Researcher: The target is dual specificity testis-specific protein kinase 1-like, from Penaeus.

Target sequence: MSGEFLGEGLTAKAYLVSLKKEGDAVLKEIRVLRKLKGVGGAPRLLSVCKRPPAFLMEHCCGRTLEDLRCDDTVSGKTLMEVALLVTRQVARLHARGFAHNDVKTDNCVADVSATPFTVRLIDFGNSTRLGESPCYDVDPEGMHLAPELCRSGVATSATDVFSLGTLLKDLMEMRPDDAFPKMLPRLARSACKEEPNRRPSMALFTEALEAVVAKMGGSLI

Starting minibinder sequence: GKLTLVMPDPEYFPSPELILKVIDELLKELKKNKDKLKDIKPDKAIIEGIVKAWDYIDTLKELREKFIKKLIEKYPELKEVLEK

The two are predicted to dock like this:
């Protein structure tokens, strides 16, 4: 009795989510998740150990967007539908006063096995309130990070918009050029402008991506 | 449902005893919500996730073996599953 049980009724399948997190990043993620309470598609925090820091959270079902973009059977339309859901979750974070600070295909989990699709964001270890500086202990070398975040370290909605722009580029990279409306590469380039005030706002980026998805057909009806 | 364990890289833990302490504290706190959950013990999936993380680090193979032995001492029901 006990052994099998322990399997499905209450069996928790825990997966180690990140191997590069340091203790400070884990503590920071705990504080952010506690405040978000699921906003932005963040996983809900279930239990915490403080010393050393560790936590259990709900499992985010689905596949990473990195896995989805590398899967030839996943259409460009599906990738952009997921990207729109990611964008909306980031907008919800911004409305709650937080920046994610690490938006990339590895940190987006989508369940596309049924409609409507769902998206969760993961890895909040670098997340901060808007206007704060994430504490990168090493030079932030990620090409997905806004240049001003790497130089001055101040997180804004525009720094996550930059990362969303690079996410769009990564999704397009794995599909033929004619899979997407020409508006999409233009949107991605504008989101990745060196100067943050030249990037679209989060709202404008979202509206533009909605238009892209609509032009790719089918989701309007 | 499924749960996700988030912890620092296993290299951050200098001993198996510290990892076991973390697991015990997480499970103890999780049990405080038992009106929605039955009593929870570490199961094969949690343990396999931790062991798999250590497999990426060849220099820690000795620590992995010590961790598995300590885990079996604390949860004997896992012995047949973990001793391959």
């Amino acid at each position: 009795m006990s052994g099998e049980f322990l399997g499905e009724g209450l069996t928790a399948k825990a997966y180690l989510v990140s191997l590069k997190k340091e203790g400070d990043a884990v503590l920071k993620e705990i504080r952010v998740l506690r405040k978000l309470k699921g906003v932005g598609g963040a996983p809900r925090l279930l239990s915490v150990c403080k010393r050393p820091p560790a936590f259990l959270m709900e499992h985010c079902c689905g596949r990473t967007l990195e896995d989805l973009r590398c899967d030839d059977t996943v259409s460009g339309k599906t990738l952009m539908e997921v990207a729109l859901l990611v964008t909306r979750q980031v907008a919800r974070l911004h409305a709650r006063g937080f920046a994610h600070n690490d938006v990339k295909t590895d940190n987006c989990v989508a369940d596309v096995s049924a409609t409507p699709f769902t998206v969760r964001l993961i890895d909040f270890g670098n997340s901060t309130r808007l206007g704060e500086s994430p504490c990168y202990d090493v030079d932030p070398e990620g090409m997905h990070l806004a240049p001003e975040l790497c130089r001055s370290g101040v997180a804004t909605s525009a720094t996550d918009v930059f990362s969303l722009g690079t996410l769009l580029k990564d999704l397009m990279e794995m599909r033929p050029d004619d899979a997407f409306p020409k508006m999409l590469p233009r949107l991605a380039r504008s989101a990745c402008k060196e100067e943050p005030n030249r990037r679209p706002s989060m709202a404008l980026f979202t509206e533009a991506l909605e238009a892209v998805v609509a032009k790719m057909g089918g989701s309007l009806i | 449902g499924k749960l996700t364990l988030v912890m620092p890289d296993p290299e951050y833990f200098p001993s198996p005893e510290l990892i076991l302490k973390v697991i015990d504290e997480l499970l103890k706190e999780l049990k405080k919500n038992k009106d929605k959950l039955k009593d929870i013990k570490p199961d094969k999936a949690i343990i396999e996730g931790i062991v798999k993380a250590w497999d990426y680090i060849d220099t820690l193979k000795e620590l992995r073996e010590k961790f598995i032995k300590k885990l079996i001492e604390k949860y004997p029901e896992l012995k047949e599953v973990l001793e391959k």

Modeller: All structures and binding effects discussed here are predictions; none come from measurements.

Researcher: Do the binder substitutions L5Q, L26I and A53I impair binding to the target?

Modeller: Yes, predicted binding is impaired. Neither this design nor the starting one has a reliable placement on the target, so contacts cannot explain the drop. The starting design remains the parent sequence.

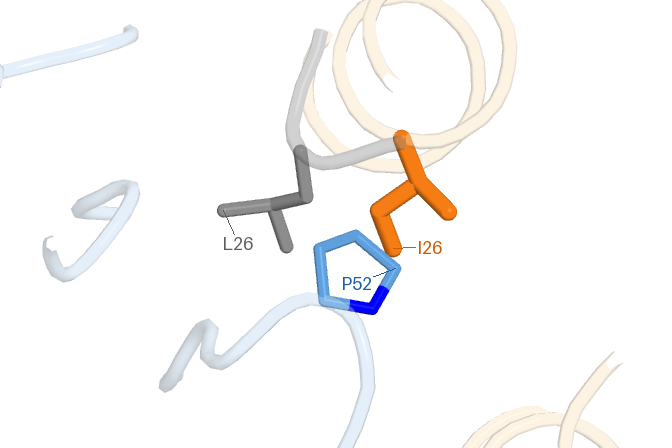
L26I near target Pro52, with the old binder laid onto the new pose; in close-ups, old side chains are gray, new ones orange and target residues blue. In every panel, a dashed line is a polar contact in that particular model; the text goes by what most predictions agree on, which may be fewer bonds.

Researcher: What is the expected outcome of K2R, T4V, E25K and I46V relative to the parent sequence?

Modeller: Likely comparable, although a defined pose appears. Binder Arg2 and Val4 form backbone hydrogen bonds with target His59 and Met57, respectively. In the binder's helices, Lys25 meets target Cys49 and Val46 meets target Tyr15. These contacts bring no clear advantage, and the substitutions are not kept.

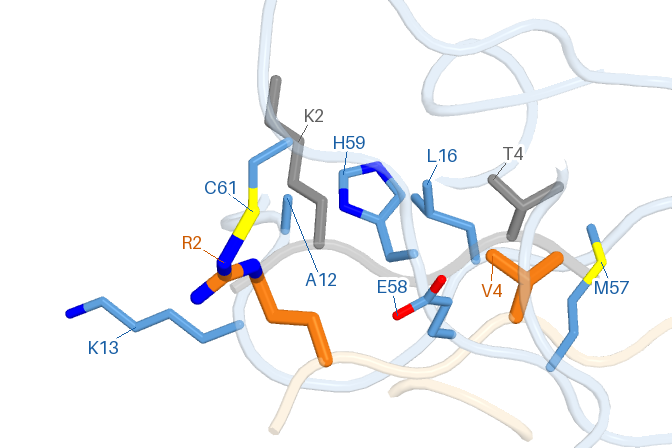
T4V and K2R with target Lys13, Leu16, Met57 and His59.

Researcher: Do L5Q, L18R and Y56E hurt or help?

Modeller: They are predicted to hurt and are dropped. Hydrophobic or aromatic side chains in the binder's strand and first two helices become polar or charged. That could cost packing, but the pose is too uncertain to tell.

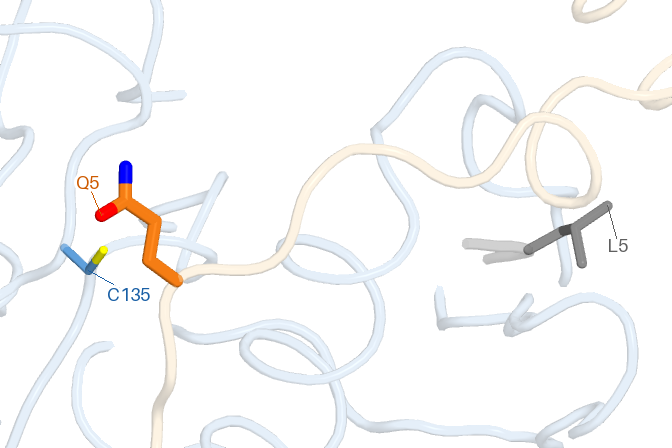
L5Q near target Cys135, with the old binder laid onto the new pose.

Researcher: What would you expect E29A to do to binding strength, if anything?

Modeller: Probably nothing. The design gains a defined pose, in which Ala29, in the binder's first helix, only grazes target Ser47. The glutamate's charge seems dispensable, but a methyl group offers little in return. The parent sequence stays.

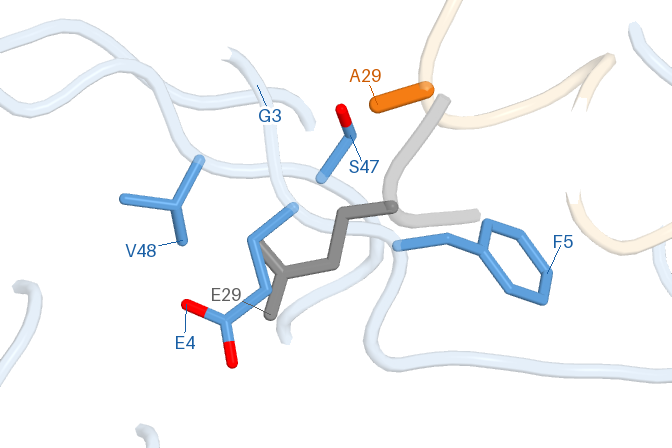
E29A with target Phe5, Ser47 and Val48.

Researcher: Does D9Q raise binding?

Modeller: It doesn't; predicted binding is flat. This design also finds a pose, with Gln9, in the loop after the binder's strand, lying against target Leu19, Lys20 and Lys21. The longer, neutral side chain seems tolerated there, but it is not adopted.

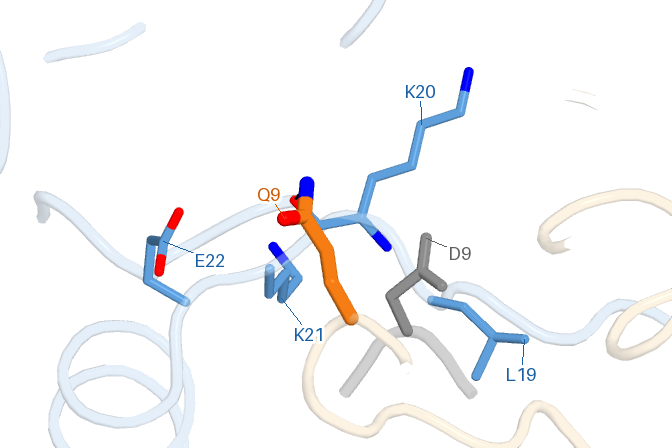
D9Q with target Leu19, Lys20, Lys21 and Glu22.

Researcher: Are T4L, L5N, L37M and K38L harmful or helpful to the complex?

Modeller: Harmful, by prediction, so they are set aside. The first two alter the binder's strand and the others a loop. Asparagine generally suits strands poorly, but without a dependable pose that is only a possible cause.

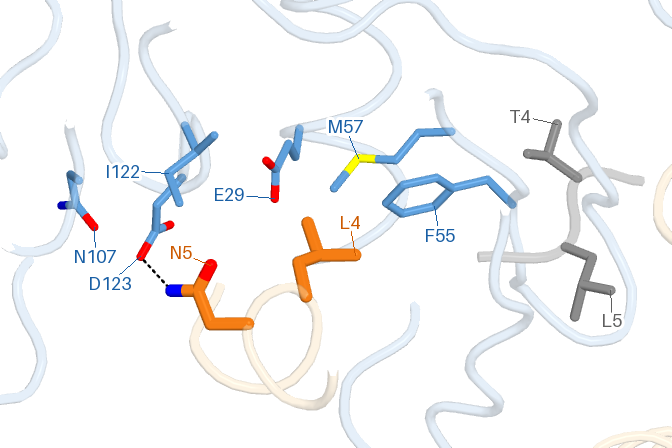
T4L and L5N near target Phe55, Met57 and Ile122, with the old binder laid onto the new pose.

Researcher: Do F13N, E25Q, L26K and D43E impair binding?

Modeller: Yes, binding is expected to suffer. The binder gives up hydrophobic side chains at loop position 13 and helix position 26, alongside two milder changes. Its placement stays unresolved, so no lost contact can be identified. None is kept.

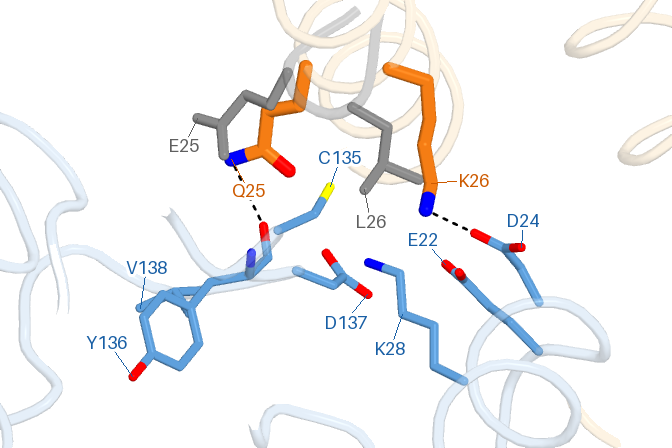
L26K and E25Q near target Glu22, Asp24 and Lys28, with the old binder laid onto the new pose.

Researcher: How is L3N expected to compare with the parent sequence?

Modeller: Binding is likely impaired, and binder Leu3 stays. Neither version docks convincingly. Asparagine's polar side chain can compete for backbone hydrogen bonds, so it may unsettle the start of the binder's strand.

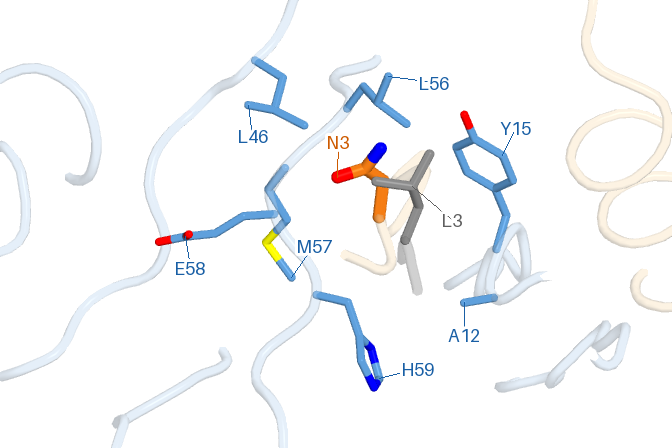
L3N with target Tyr15, Leu46, Leu56 and His59.

Researcher: Do D9E, Y12K, E25L and D39I hurt or help?

Modeller: They hurt in the prediction and are discarded. Three change the binder's loops, including the loss of an aromatic ring at position 12, and one changes its first helix. There is no trustworthy pose to explain the result.

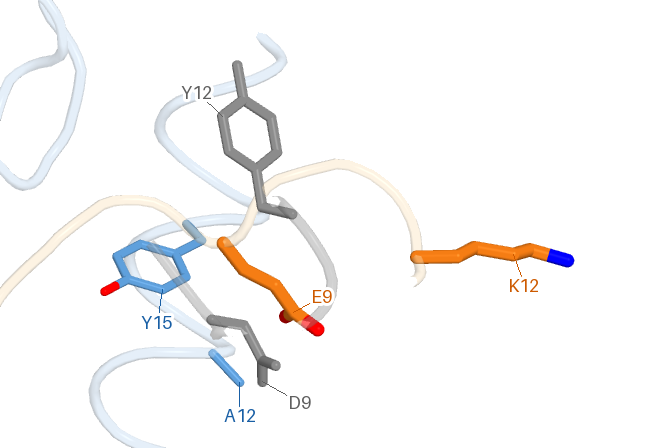
D9E and Y12K near target Ala12 and Tyr15, with the old binder laid onto the new pose.

Researcher: What would you expect W54M to do to binding?

Modeller: Probably strengthen it, and this becomes the parent sequence. The binder now adopts a defined pose, yet Met54, in its second helix, has no lasting contact with the target. The benefit is presumably indirect: a flexible methionine may let the helices settle more easily than a bulky tryptophan does.

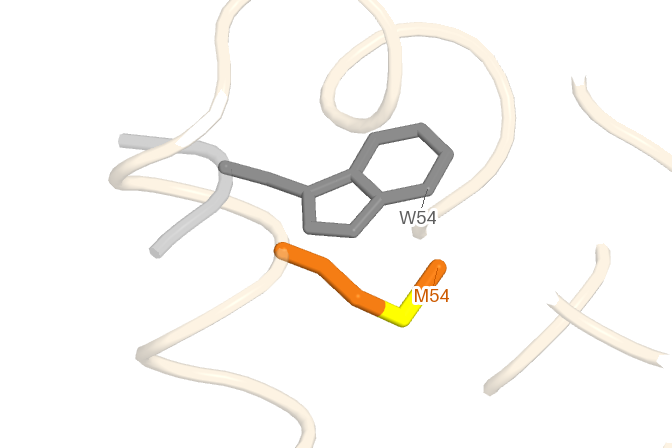
W54M, with the old binder laid onto the new pose and no target residue close enough to draw.

Researcher: Do L3A, E11K, E29N and P42L raise binding?

Modeller: They do in the prediction, and all four are carried forward. The pose shifts. Binder Glu29 rested against target Ser47, whereas Asn29 hydrogen-bonds to the backbone of target Val48, a job that suits a short amide. Binder Leu30 also gains a hydrogen bond involving backbone with target Ser47.

There are costs. Binder Leu3 had backbone bonds to target Ala14 and Leu16 and side contacts with Tyr15 and Leu46, while Ala3 only brushes the target. Binder Met7 also loses target Leu19. Binder positions 11 and 42 make no stable contact before or after. Better anchoring of the first helix may outweigh the losses, but no substitution is isolated.

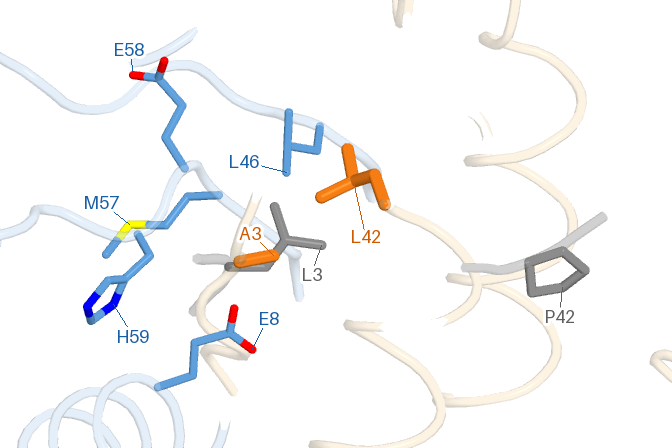
L3A and P42L near target Leu46, Met57 and His59, with the old binder laid onto the new pose.

Researcher: Are P8L, Y56K and F67W harmful or helpful?

Modeller: Predicted to be helpful, and they join the parent sequence. Pro8, at the end of the binder's strand, touched target Val26. Leu8 instead nestles against target Lys21, Glu22, Gly23 and Pro53, and forms a backbone hydrogen bond with Pro53. Leucine has the backbone NH that proline lacks, so it plausibly extends the strand pairing.

As the pose shifts, binder Ala3 regains the backbone bonds to target Ala14 and Leu16 and the contact with Tyr15. Binder Thr4 loses a hydrogen bond to target His59, and binder Leu26 loses target Ala54. Binder positions 56 and 67 have no consistent target contact here, though the credit still belongs to the group.

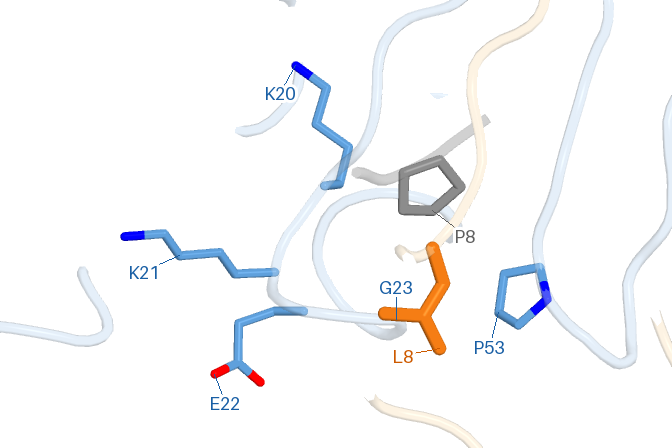
P8L with target Lys21, Glu22, Gly23 and Pro53, with the old binder laid onto the new pose.

Researcher: Does L20V impair binding?

Modeller: No, it improves predicted binding and is kept. Neither leucine nor valine at this position in the binder's first helix holds a contact with the target, so the interface does not explain the gain. The smaller side chain may adjust packing within the binder.

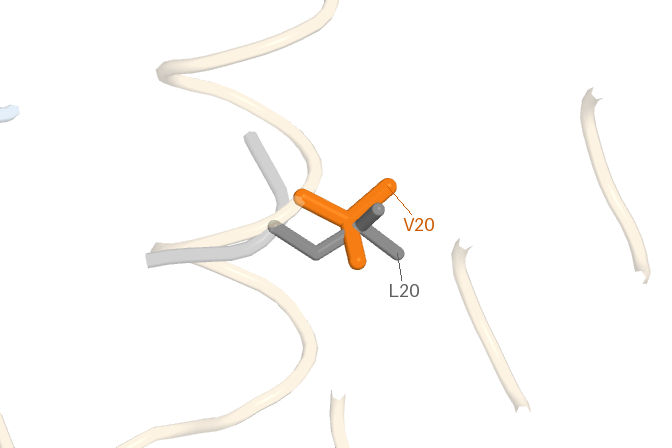
L20V, with no target residue close enough to draw.

Researcher: What is the expected outcome of E80D?

Modeller: Likely impaired relative to the parent sequence, so binder Glu80 stays. This position in the fourth helix does not engage the target with either residue, yet binder Lys2 loses its contact with target Ala14. Aspartate favors helices less than glutamate does, which could matter indirectly, but the link is unclear.

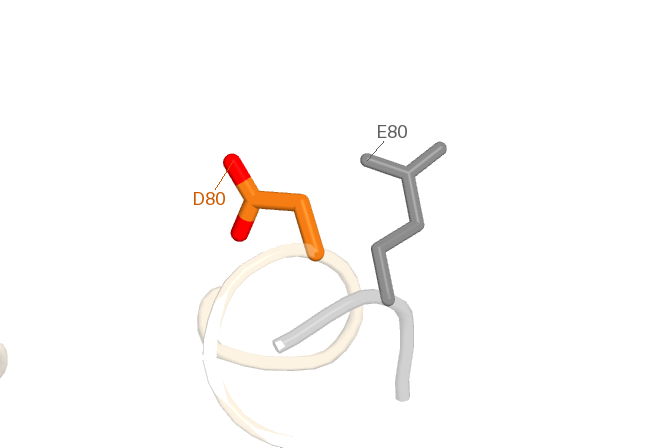
E80D, with no target residue close enough to draw.

Researcher: Do T4I, L5V, M7F and K41L hurt or help?

Modeller: They hurt predicted binding badly and are not kept. The pose shifts and the binder's strand swaps partners. Binder Thr4 made a backbone bond with target Met57, but Ile4 pairs with Lys13 and Tyr15. Binder Leu5 paired with target Leu16 and Ser18, but Val5 pairs with Met57. Binder Met7 paired with target Ser18 and Lys20, but Phe7 pairs with Phe55.

Binder Lys2 likewise trades target His59 for Lys13, and Leu41 picks up a contact with target Leu10. Although the new strand residues all suit a sheet, together they seem to favor a different, poorer alignment.

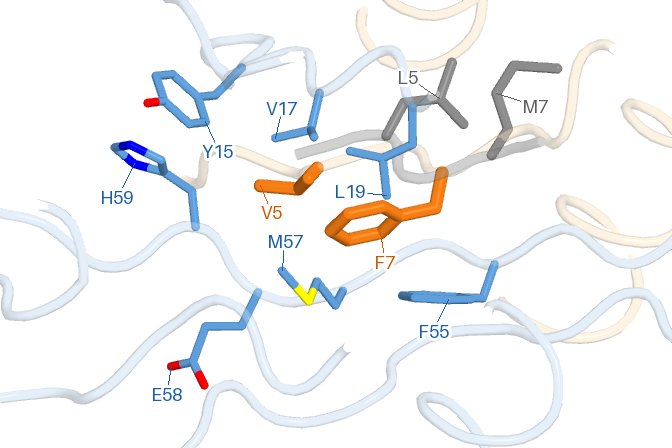
M7F and L5V with target Val17, Leu19, Phe55 and Met57.

Researcher: What would you expect L5M, N29L and I46H to do?

Modeller: Probably weaken binding a great deal, and the pose becomes undefined. In the parent sequence, which stays, binder Leu5 lies against target Leu56, Asn29 bonds to the backbone of target Val48, and Ile46 meets target Leu10. Leucine's side chain cannot make the asparagine's hydrogen bond, histidine is more polar than isoleucine, and methionine differs in shape from leucine. Any of these could contribute.

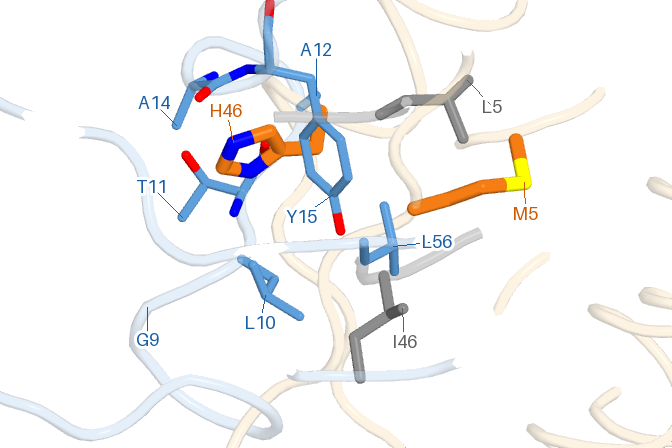
L5M and I46H near target Leu10, Tyr15 and Leu56, with the variant laid onto the earlier design's pose.

Researcher: Does D9P raise binding?

Modeller: It doesn't; it lowers predicted binding sharply and is dropped. Binder Asp9 touched target Leu19 and made a backbone bond with Lys20, whereas Pro9 sits by target Tyr15 and Leu16. Binder Leu8 loses its bond to target Pro53, and binder Met7 and Tyr12 lose target Leu19 and Lys21, respectively. A new hydrogen bond from binder Thr4 to target His59 does not compensate.

Since glutamine was tolerated here in the starting design, the likely problem is proline's rigid ring and missing NH rather than the lost charge.

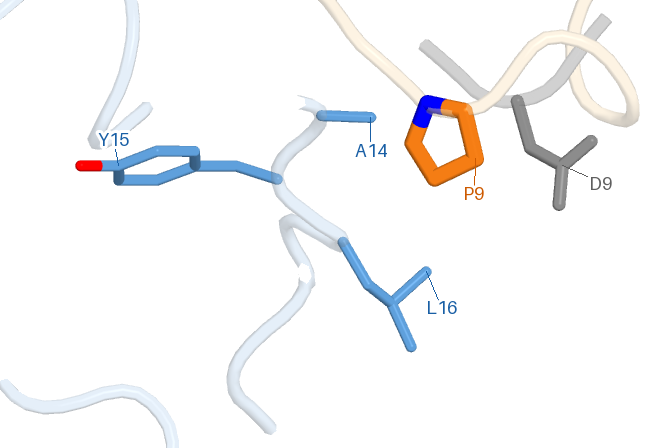
D9P with target Ala14, Tyr15 and Leu16, with the old binder laid onto the new pose.

Researcher: Are L5R, L8D, F13E and L26M harmful or helpful?

Modeller: Very harmful, by prediction, leaving no credible pose. Charges replace binder Leu5, which lay against target Leu56, Leu8, which lay against target Pro53, and Phe13, which touched target Pro52. Binder Leu26 had covered target Ser47, Val48, Cys49, Phe55 and Leu56. Burying charges at largely nonpolar sites is probably costly, though methionine's share cannot be separated. These substitutions are discarded.

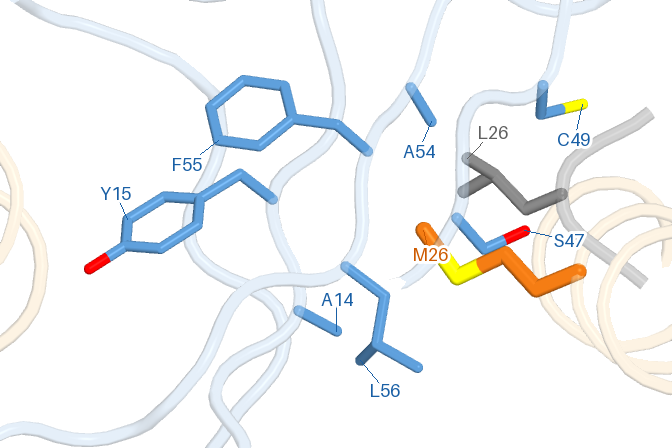
L26M with target Ser47, Cys49, Phe55 and Leu56.

Researcher: Which design is best overall?

Modeller: The one carrying L3A, P8L, E11K, L20V, E29N, P42L, W54M, Y56K and F67W. It has a confidently modelled interface and is predicted to bind far better than the starting design.

Final sequence: GKATLVMLDPKYFPSPELIVKVIDELLKNLKKNKDKLKDIKLDKAIIEGIVKAMDKIDTLKELREKWIKKLIEKYPELKEVLEK

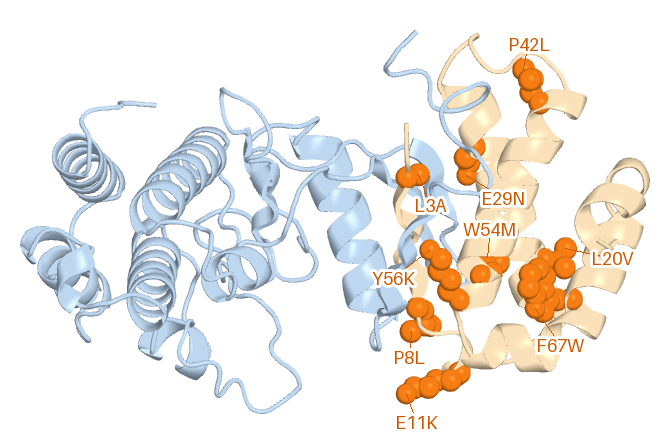
The whole final complex, with the target pale blue, the binder pale orange and side chains that differ from the start as orange spheres.

Researcher: What does this target want from a binder?

Modeller: The predictions favor a strand that pairs with the target's backbone on both sides. Binder Ala3, Leu5, Met7 and Asp9 bond along target Ala14 to Lys20, while binder Lys2, Thr4, Val6 and Leu8 bond to target His59, Met57, Phe55 and Pro53. Positions 5 to 8 suit hydrophobic side chains. Every design that replaces Leu5 fares worse, though always alongside other substitutions.

The favored design adds hydrophobic cover around that strand. Binder Phe13, Leu18 and Val22 meet target Pro52, and binder Leu26 and Leu30 meet the patch around target Ser47 and Leu56. Binder Ile46 touches target Leu10, and binder Ile50 and Ala53 touch target Tyr15. Polar side chains at binder Lys21, Asn29 and Lys56 reach the target backbone at Arg51, Val48 and Tyr15. Away from the interface, the predictions prefer binder Met54, Val20 and Glu80.

They disfavor proline at binder position 9 and probably 8, asparagine at position 3, charges at the hydrophobic contacts, and combinations that change the strand's pairing partners.